Nanobody binding to a bacterial DUF1653 domain-containing protein

This site on a bacterial DUF1653 domain-containing protein mixes charged side chains, aromatic rings and exposed backbone across strands and loops. A binder has to cover the nonpolar surfaces while finding partners for the polar groups that it takes out of water. All structures and binding outcomes described here are computed predictions, not measurements.

Target sequence: MAQQEIKPGKKYRHFKGNEYLVLHIAKHSETMEDLVVYQALYGEGGIWVRPLSMFTEKVEINGQLISRFEECL

Starting nanobody sequence: EVQLVESGGGVVQPGGSLRLSCAASGFTISNVLMYWYRQAAGIERELIASIGTNDFRFYADSVKGRFTISRDNSENTMYLQMNSLRAEDTGLYYCVKSDENRPEDDYDDEFDHWGQGTLVTVSS

The predicted pose of the binder on its target:
Amino acid sequence: MAQQEIKPGKKYRHFKGNEYLVLHIAKHSETMEDLVVYQALYGEGGIWVRPLSMFTEKVEINGQLISRFEECL
Amino acid sequence: EVQLVESGGGVVQPGGSLRLSCAASGFTISNVLMYWYRQAAGIERELIASIGTNDFRFYADSVKGRFTISRDNSENTMYLQMNSLRAEDTGLYYCVKSDENRPEDDYDDEFDHWGQGTLVTVSS
């Protein structure tokens, strides 16, 4: 299954509906894991970090497999 | 203080319709992600629909095409229009407010605010 490409500077939507701006793809300095640095486009605009594998993961909701995040086109 | 008051539940025959309302107070409904969850007896709560601050709408496959989430910002009220109701739609329907200062989780979490629910019974 092809993983979606995460592009800094693009907006992504969590399946529940809130949107985020991906700021960077960084590496964890000790583990070398790729991390998505993203900013909420709601509320106080918090900046969050999540492993790239988790950002691109599909999740099961009510028996249905869906993308956790999708690019806003 | 955040309060969510659901109404509009009742008994309806299969194929019927109901419109649920969630009157919100203590926050502006258009500024946060809002959800409808349902819970049938003995089953975990199920996310059935959400509406984002950008009016993006999510529906569970089980209700897609039959249910419509909406809101009226002038009344600070969210709605769920339920058409073509089926026996499996029976359950307690909850209005839920997200915490706008945290990132979304895939599932419900301890930072969401929940109403007390309104009961929908679909029976022949």
């Amino acid at each position: 299954m092809a993983q979606q490409e995460i592009k800094p500077g693009k907006k992504y939507r969590h399946f529940k509906g809130n949107e985020y701006l991906v700021l960077h793809i960084a590496k964890h300095s000790e583990t070398m894991e790729d991390l998505v640095v993203y900013q909420a486009l709601y509320g106080e605009g918090g900046i969050w970090v999540r492993p790239l594998s988790m950002f691109t993961e599909k999740v099961e909701i009510n028996g249905q497999l869906i993308s956790r995040f999708e690019e806003c086109l | 203080e955040v309060q969510l008051v659901e109404s509009g539940g009742g008994v309806v025959q299969p194929g019927g319709s109901l419109r649920l309302s969630c009157a919100a107070s203590g926050f502006t409904i258009s500024n946060v992600l809002m959800y409808w969850y349902r819970q049938a007896a003995g089953i975990e709560r199920e996310l059935i629909a959400s509406i984002g601050t950008n009016d993006f709408r999510f529906y569970a496959d089980s209700v897609k095409g039959r249910f419509t989430i909406s809101r009226d910002n002038s009344e600070n009220t969210m709605y769920l229009q339920m058409n073509s109701l089926r026996a499996e739609d029976t359950g307690l329907y909850y209005c839920v407010k997200s915490d706008e200062n945290r990132p979304e989780d895939d599932y419900d979490d301890e930072f969401d605010h929940w109403g007390q629910g309104t009961l929908v019974t679909v029976s022949s």

Residues are numbered sequentially along each chain, without an antibody numbering scheme. Every replacement is in the binder, and each design is made from the best design so far and compared with it.

Design 1. D105S changes a CDR3 aspartate whose backbone hydrogen-bonds to target K16. In its presence, predicted binding appears enhanced, and D105S is carried forward. Serine keeps the backbone bond, while binder E104 shifts its packing from target N18 to K16 and bonds to target Y20 through its side chain instead of its backbone. Removing a charge beside E104 may help this acidic loop settle.

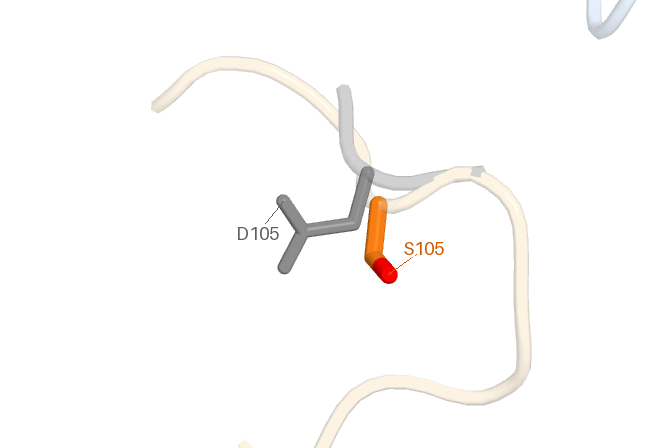
D105S is shown with the old side chain in gray and the new in orange; target residues, blue in the close-ups, are too distant to appear here. Here and below, any dashes link polar atoms that lie close in one sampled model; only those that persist from model to model count as bonds in the text.

Design 2. T53V and N54S come together in CDR2, where T53 has no lasting target contact and N54 hydrogen-bonds to target E19. The modelled hold on the target becomes tighter, and both replacements are kept. S54 preserves the bond, V53 grazes target Y42, and binder L33 gains contact with target G17. Valine may suit the nearby aromatic ring, but neither replacement can be credited separately.

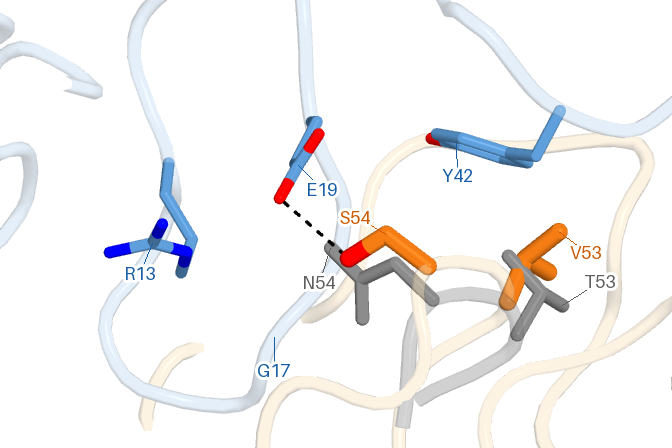
T53V and N54S are shown with target R13, G17, E19 and Y42.

Design 3. E104D shortens a CDR3 glutamate that lies against target H14, K16 and Y20 and hydrogen-bonds to N18 and Y20. The binder is expected to lose affinity, so glutamate stays. Aspartate packs against target H14 and N18 and bonds to N18, but gives up the K16 and Y20 packing and reaches Y20 only through its backbone. In this version of the loop, the longer acid probably spans the site better.

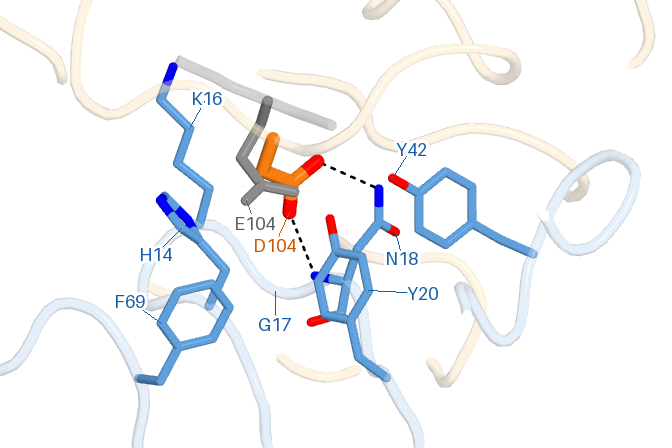
E104D is shown among target H14, K16, N18, Y20 and Y42.

Design 4. R102L replaces a CDR3 arginine that only brushes target Y42 and W48. The computed effect is unfavorable for binding, and the replacement is dropped. The leucine backbone bonds to target Y42, but binder E104 trades its side-chain bond to target Y20 for backbone bonds, and binder L33 and Y35 lose some packing. Leucine may disturb the loop without finding a nonpolar surface to cover.

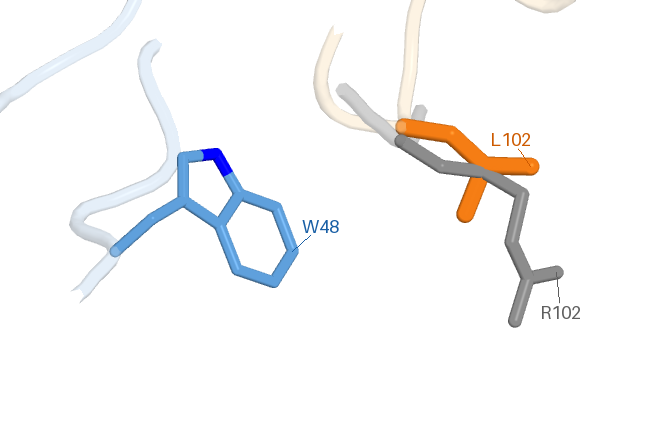
R102L is shown beside target W48.

Design 5. F56Q puts an amide in place of a CDR2 ring that rests on target R13 and G17. The predicted verdict is reduced binding, and phenylalanine remains. Glutamine bonds to the backbone of target G17 and contacts E19, while binder S54 loses its bond to E19. Binder contacts with target F15 and N62 also lapse. A flat ring probably covers this patch better than a flexible polar chain.

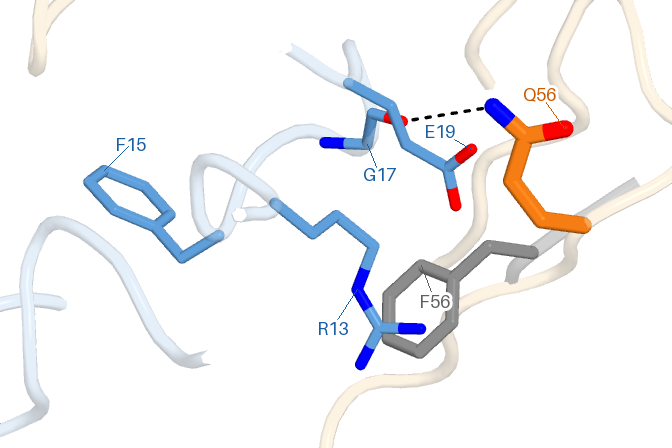
F56Q is shown with target R13, F15, G17 and E19.

Design 6. F56Y adds a hydroxyl to the same ring over target R13 and G17. With this replacement, modelled binding appears essentially unaffected, and the best design so far stands. Tyrosine makes the same contacts as phenylalanine. Together with the glutamine result, this suggests that the aromatic face matters and the hydroxyl adds little.

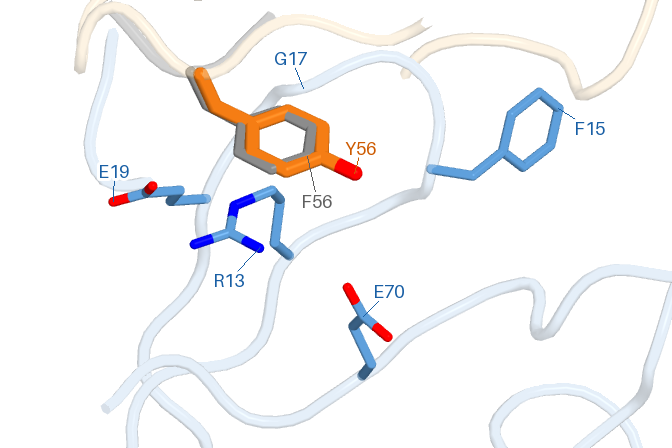
F56Y is shown with target R13, F15, G17, E19 and E70.

Design 7. Y35S removes a CDR1 ring that leans on target K16. The binder's predicted hold is tighter, and this becomes the best design so far. Serine makes no persistent target contact, but binder F58 now reaches target K16, and binder V53 packs against target Y42 and forms a backbone bond to N18. Some contacts disappear, including the bond from binder E104 to target N18. The smaller side chain may give CDR2 room to sit closer.

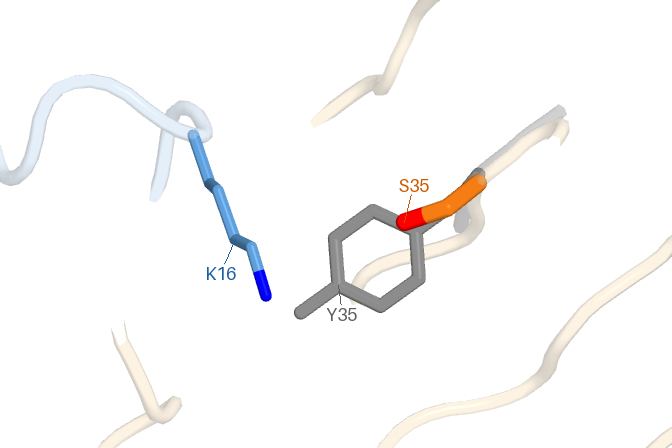
Y35S is shown beside target K16.

Design 8. L33Y enlarges a CDR1 leucine that sits against target K16 and N18. The prediction is a large loss in affinity, and leucine is retained. Tyrosine keeps only the K16 contact, and binder E104 loses its hydrogen bonds to target H14 and Y20. The ring is probably too bulky for this space and may displace CDR3.

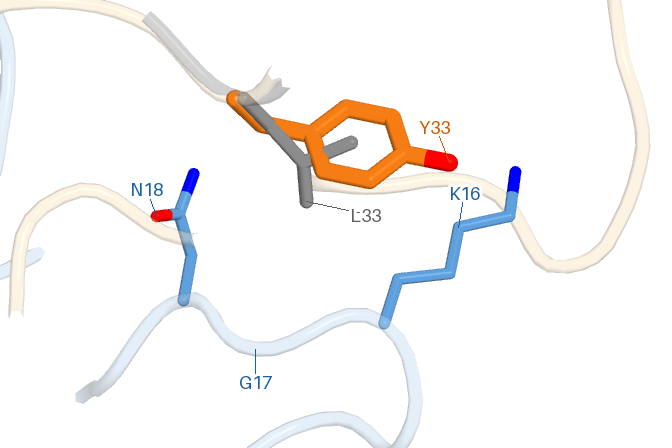
L33Y is shown with target K16, G17 and N18.

Design 9. D106N neutralizes a CDR3 aspartate that forms a salt bridge with target R68, hydrogen-bonds to H14 and packs against F15, V59 and R68. The computed effect is about neutral for binding, and aspartate stays. Asparagine keeps the H14 bond and the F15 and V59 packing, and meets R68 with a hydrogen bond. Shape and hydrogen bonding therefore seem to matter more here than charge.

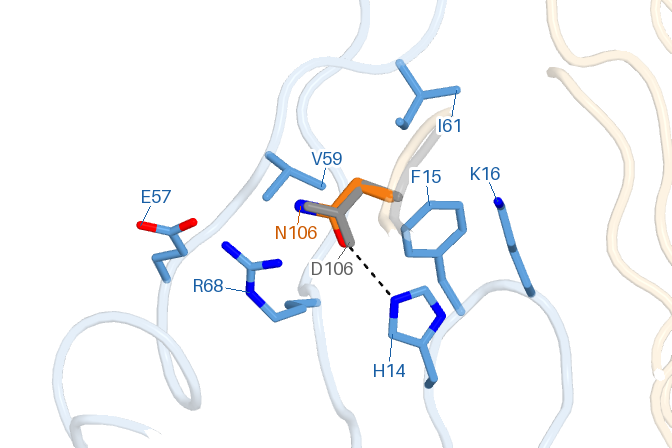
D106N is shown among target H14, F15, V59 and R68.

Design 10. E100D shortens a CDR3 glutamate in glancing contact with target Y42 and G43. The predicted verdict is essentially unchanged binding, and the replacement is not adopted. Aspartate touches the same residues just as lightly, while binder R102 gains contact with target W48. This position is probably too peripheral for the length of the acid to matter.

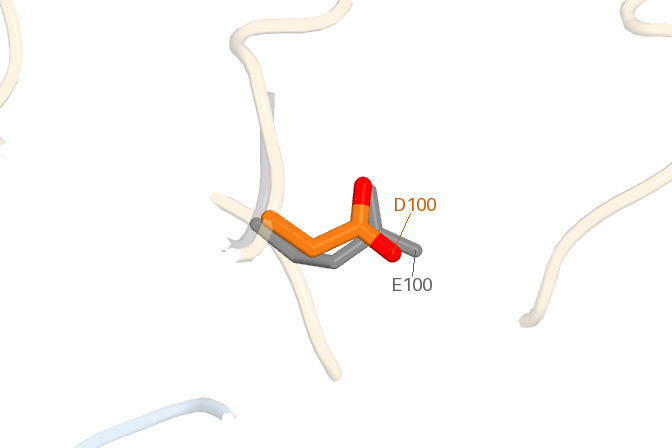
E100D is shown with no target residue near enough to draw.

Design 11. G52T adds a branched side chain at a CDR2 glycine that skims target K16, G17 and N18. In its presence, predicted binding appears greatly diminished, so glycine is kept. Threonine presses against target G17 and N18, but binder V53 loses its contacts with target N18 and Y42, and binder S54 loses its bond to target E19. The added bulk likely props CDR2 away from the surface.

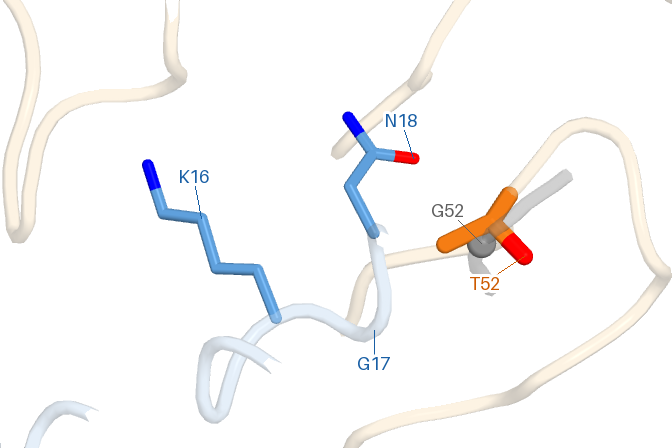
G52T is shown with target K16, G17 and N18.

Design 12. E104D and S105D are combined in CDR3. E104 hydrogen-bonds to target H14 and Y20 and packs against both and K16, while the S105 backbone bonds to K16. The modelled hold is neither clearly tighter nor looser, and the pair is not kept. D105 retains the backbone bond, and D104 forms hydrogen bonds with target N18, Y20 and Y42. Each aspartate fares worse in an earlier comparison (designs 1 and 3), so their effects seem to depend on each other or on Y35S, which is now present.

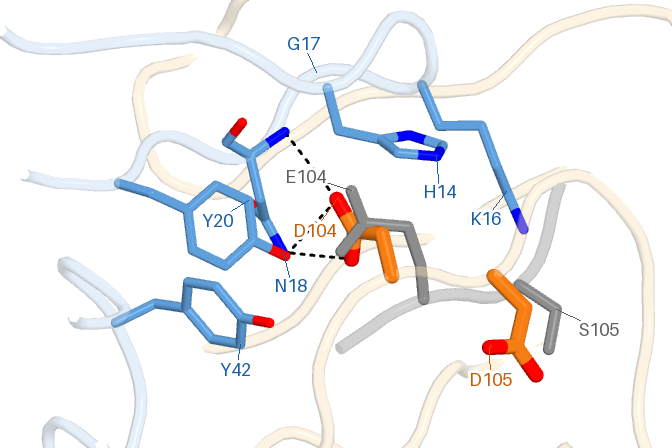
E104D and S105D are shown among target H14, K16, N18, Y20 and Y42.

Design 13. L33P puts proline in place of the leucine that contacts target K16 and N18. The binder is expected to show lower affinity than the best design so far, and proline is discarded. It contacts only N18, and binder E104 again loses its bonds to target H14 and Y20. Proline probably lacks the reach to cover K16, and its rigid backbone may also reshape CDR1.

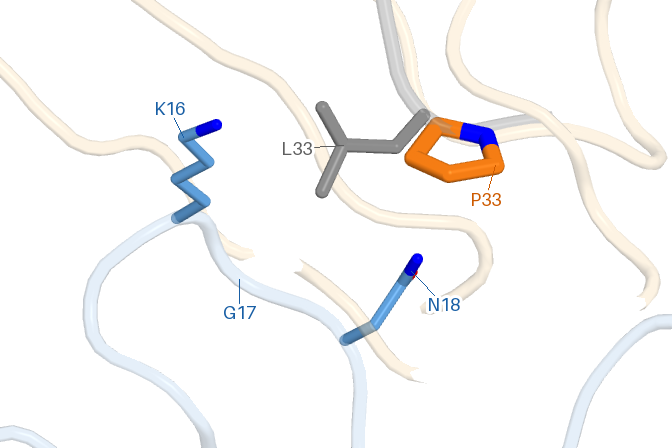
L33P is shown with target K16, G17 and N18.

Design 14. G52E introduces a long acidic side chain at the glycine lying close to target K16, G17 and N18. The computed effect is strongly unfavorable for binding, and glycine remains. Like threonine, glutamate contacts target G17 and N18 at the expense of the contacts made by binder V53 and S54. Such similar results from different chemistries point to a lack of space.

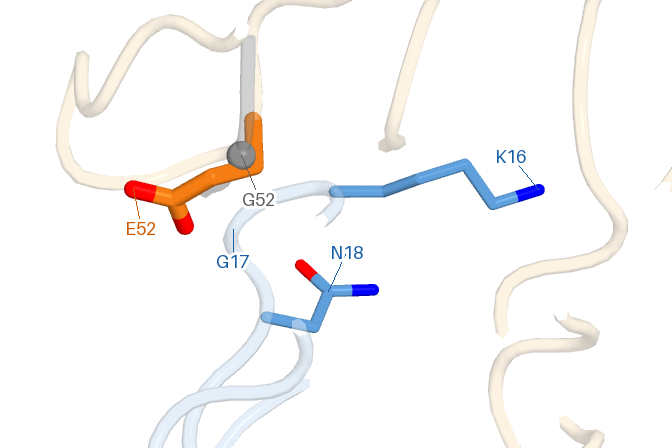
G52E is shown with target K16, G17 and N18.

Design 15. R102G strips the side chain from an arginine whose backbone now bonds to target Y42. The predicted verdict is little change in binding, and arginine stays. Glycine keeps that bond. Binder E104 gains a salt bridge with target K16 and a bond to N18, but loses its bonds to H14 and Y20, an exchange that may balance out. The arginine side chain seems dispensable, so the earlier loss with leucine more likely reflects leucine itself.

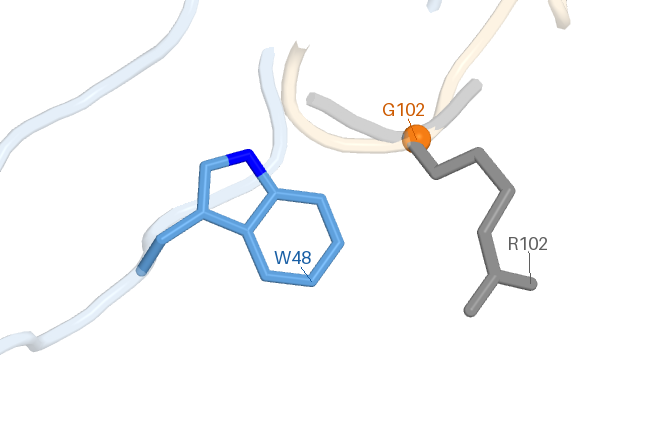
R102G is shown beside target W48.

Design 16. P103V and E104F alter adjacent CDR3 residues: P103 rests on target W48, and E104 bonds to target H14 and Y20 and also contacts K16. With both present, modelled binding appears sharply diminished, and neither is kept. Valine contacts target Y20, Y38 and W48, while phenylalanine lies against H14 and N18 and bonds to Y20 only through its backbone. Losing the polar side chain at 104 is a plausible cause, although the two effects cannot be separated.

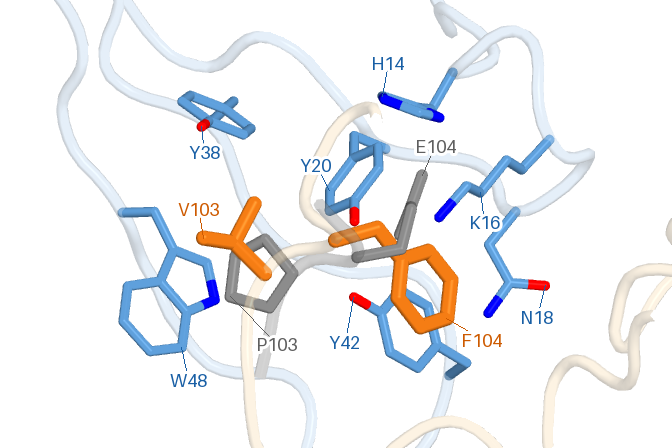
P103V and E104F are shown among target H14, N18, Y20, Y38 and W48.

Design 17. L33I swaps the leucine against target K16 and N18 for its isomer. The predicted hold is much looser, and leucine stays. Isoleucine touches both residues and target G17 as well, but binder F58 loses contact with target K16, and binder N101 and E104 lose side-chain bonds to target E44 and Y20, respectively. Branching nearer the backbone may shift the binder, though the local contacts do not explain so large a loss.

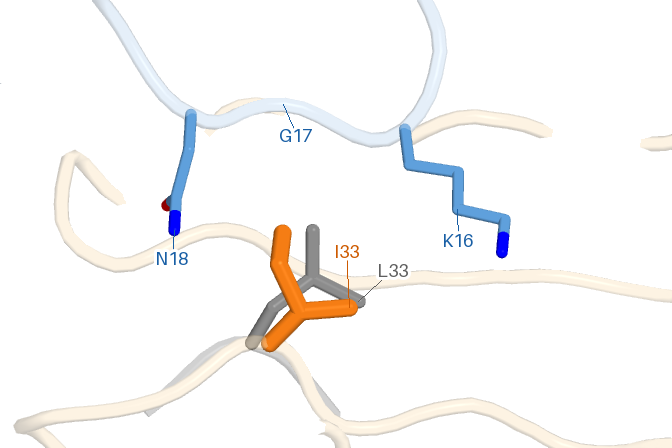
L33I is shown with target K16, G17 and N18.

Design 18. F58E places an acid where a CDR2 ring packs against target F15, K16 and I66. A large drop in affinity is predicted, and phenylalanine is retained. Glutamate makes only faint contact with F15, and binder F56 and D61 lose packing against target G17 and Q64, respectively. A carboxylate is probably a poor match for this largely nonpolar patch, even with a lysine nearby.

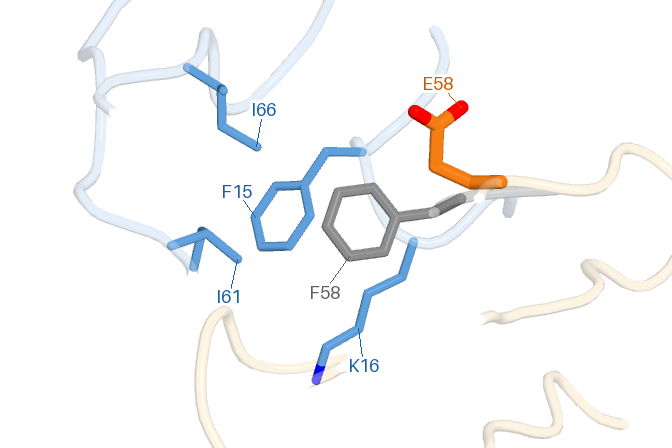
F58E is shown with target F15, K16, I61 and I66.

Design 19. N101V replaces a CDR3 asparagine that lies against target E44 and hydrogen-bonds to its backbone. The computed effect is roughly neutral for binding, and asparagine stays. Valine contacts target W48 instead, so new nonpolar packing may offset the lost polar contact.

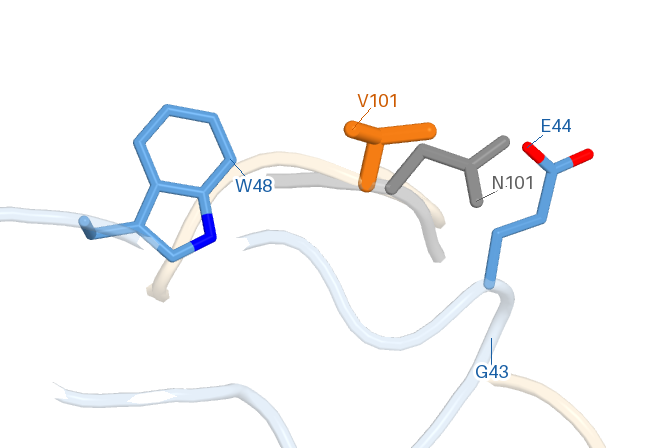
N101V is shown with target G43, E44 and W48.

The best design overall is design 7, which carries Y35S, T53V, N54S and D105S. Its predicted binding is far better than that of the starting nanobody, and its interface is modelled with moderate confidence.

Final nanobody sequence: EVQLVESGGGVVQPGGSLRLSCAASGFTISNVLMSWYRQAAGIERELIASIGVSDFRFYADSVKGRFTISRDNSENTMYLQMNSLRAEDTGLYYCVKSDENRPESDYDDEFDHWGQGTLVTVSS

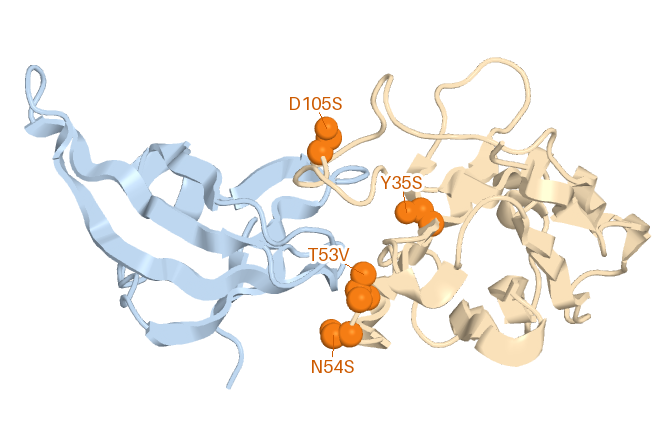
The final complex is shown with the target in pale blue, the binder in pale orange and the side chains of Y35S, T53V, N54S and D105S as orange spheres.

The predictions favor a binder that fits closely around target residues R13 to Y20. Binder L33, G52 and F58 are especially sensitive. Leucine at 33 is preferred to tyrosine, proline and even isoleucine, and glycine at 52 seems to let its neighbors reach the target. Phenylalanine at 58 covers target F15, K16 and I66, while either phenylalanine or tyrosine at 56 covers target R13 and G17. Serine is favored over tyrosine at binder position 35, and the V53 and S54 pair over the starting pair.

In CDR3, the predictions favor hydrogen-bonding side chains facing target H14, Y20 and R68. Binder E104 with S105 serves well, although two aspartates do about as well in the final background, and position 106 accepts aspartate or asparagine. E100D, N101V and R102G are each tolerated. Binder E46, L47, S50, D61 and Y107 also contact the target, but their preferences are untested.

On these predictions, the things to avoid are added bulk at binder position 52, a change of shape at 33, flexible polar chains in place of the rings at 56 and 58, leucine at 102, and valine with phenylalanine at 103 and 104.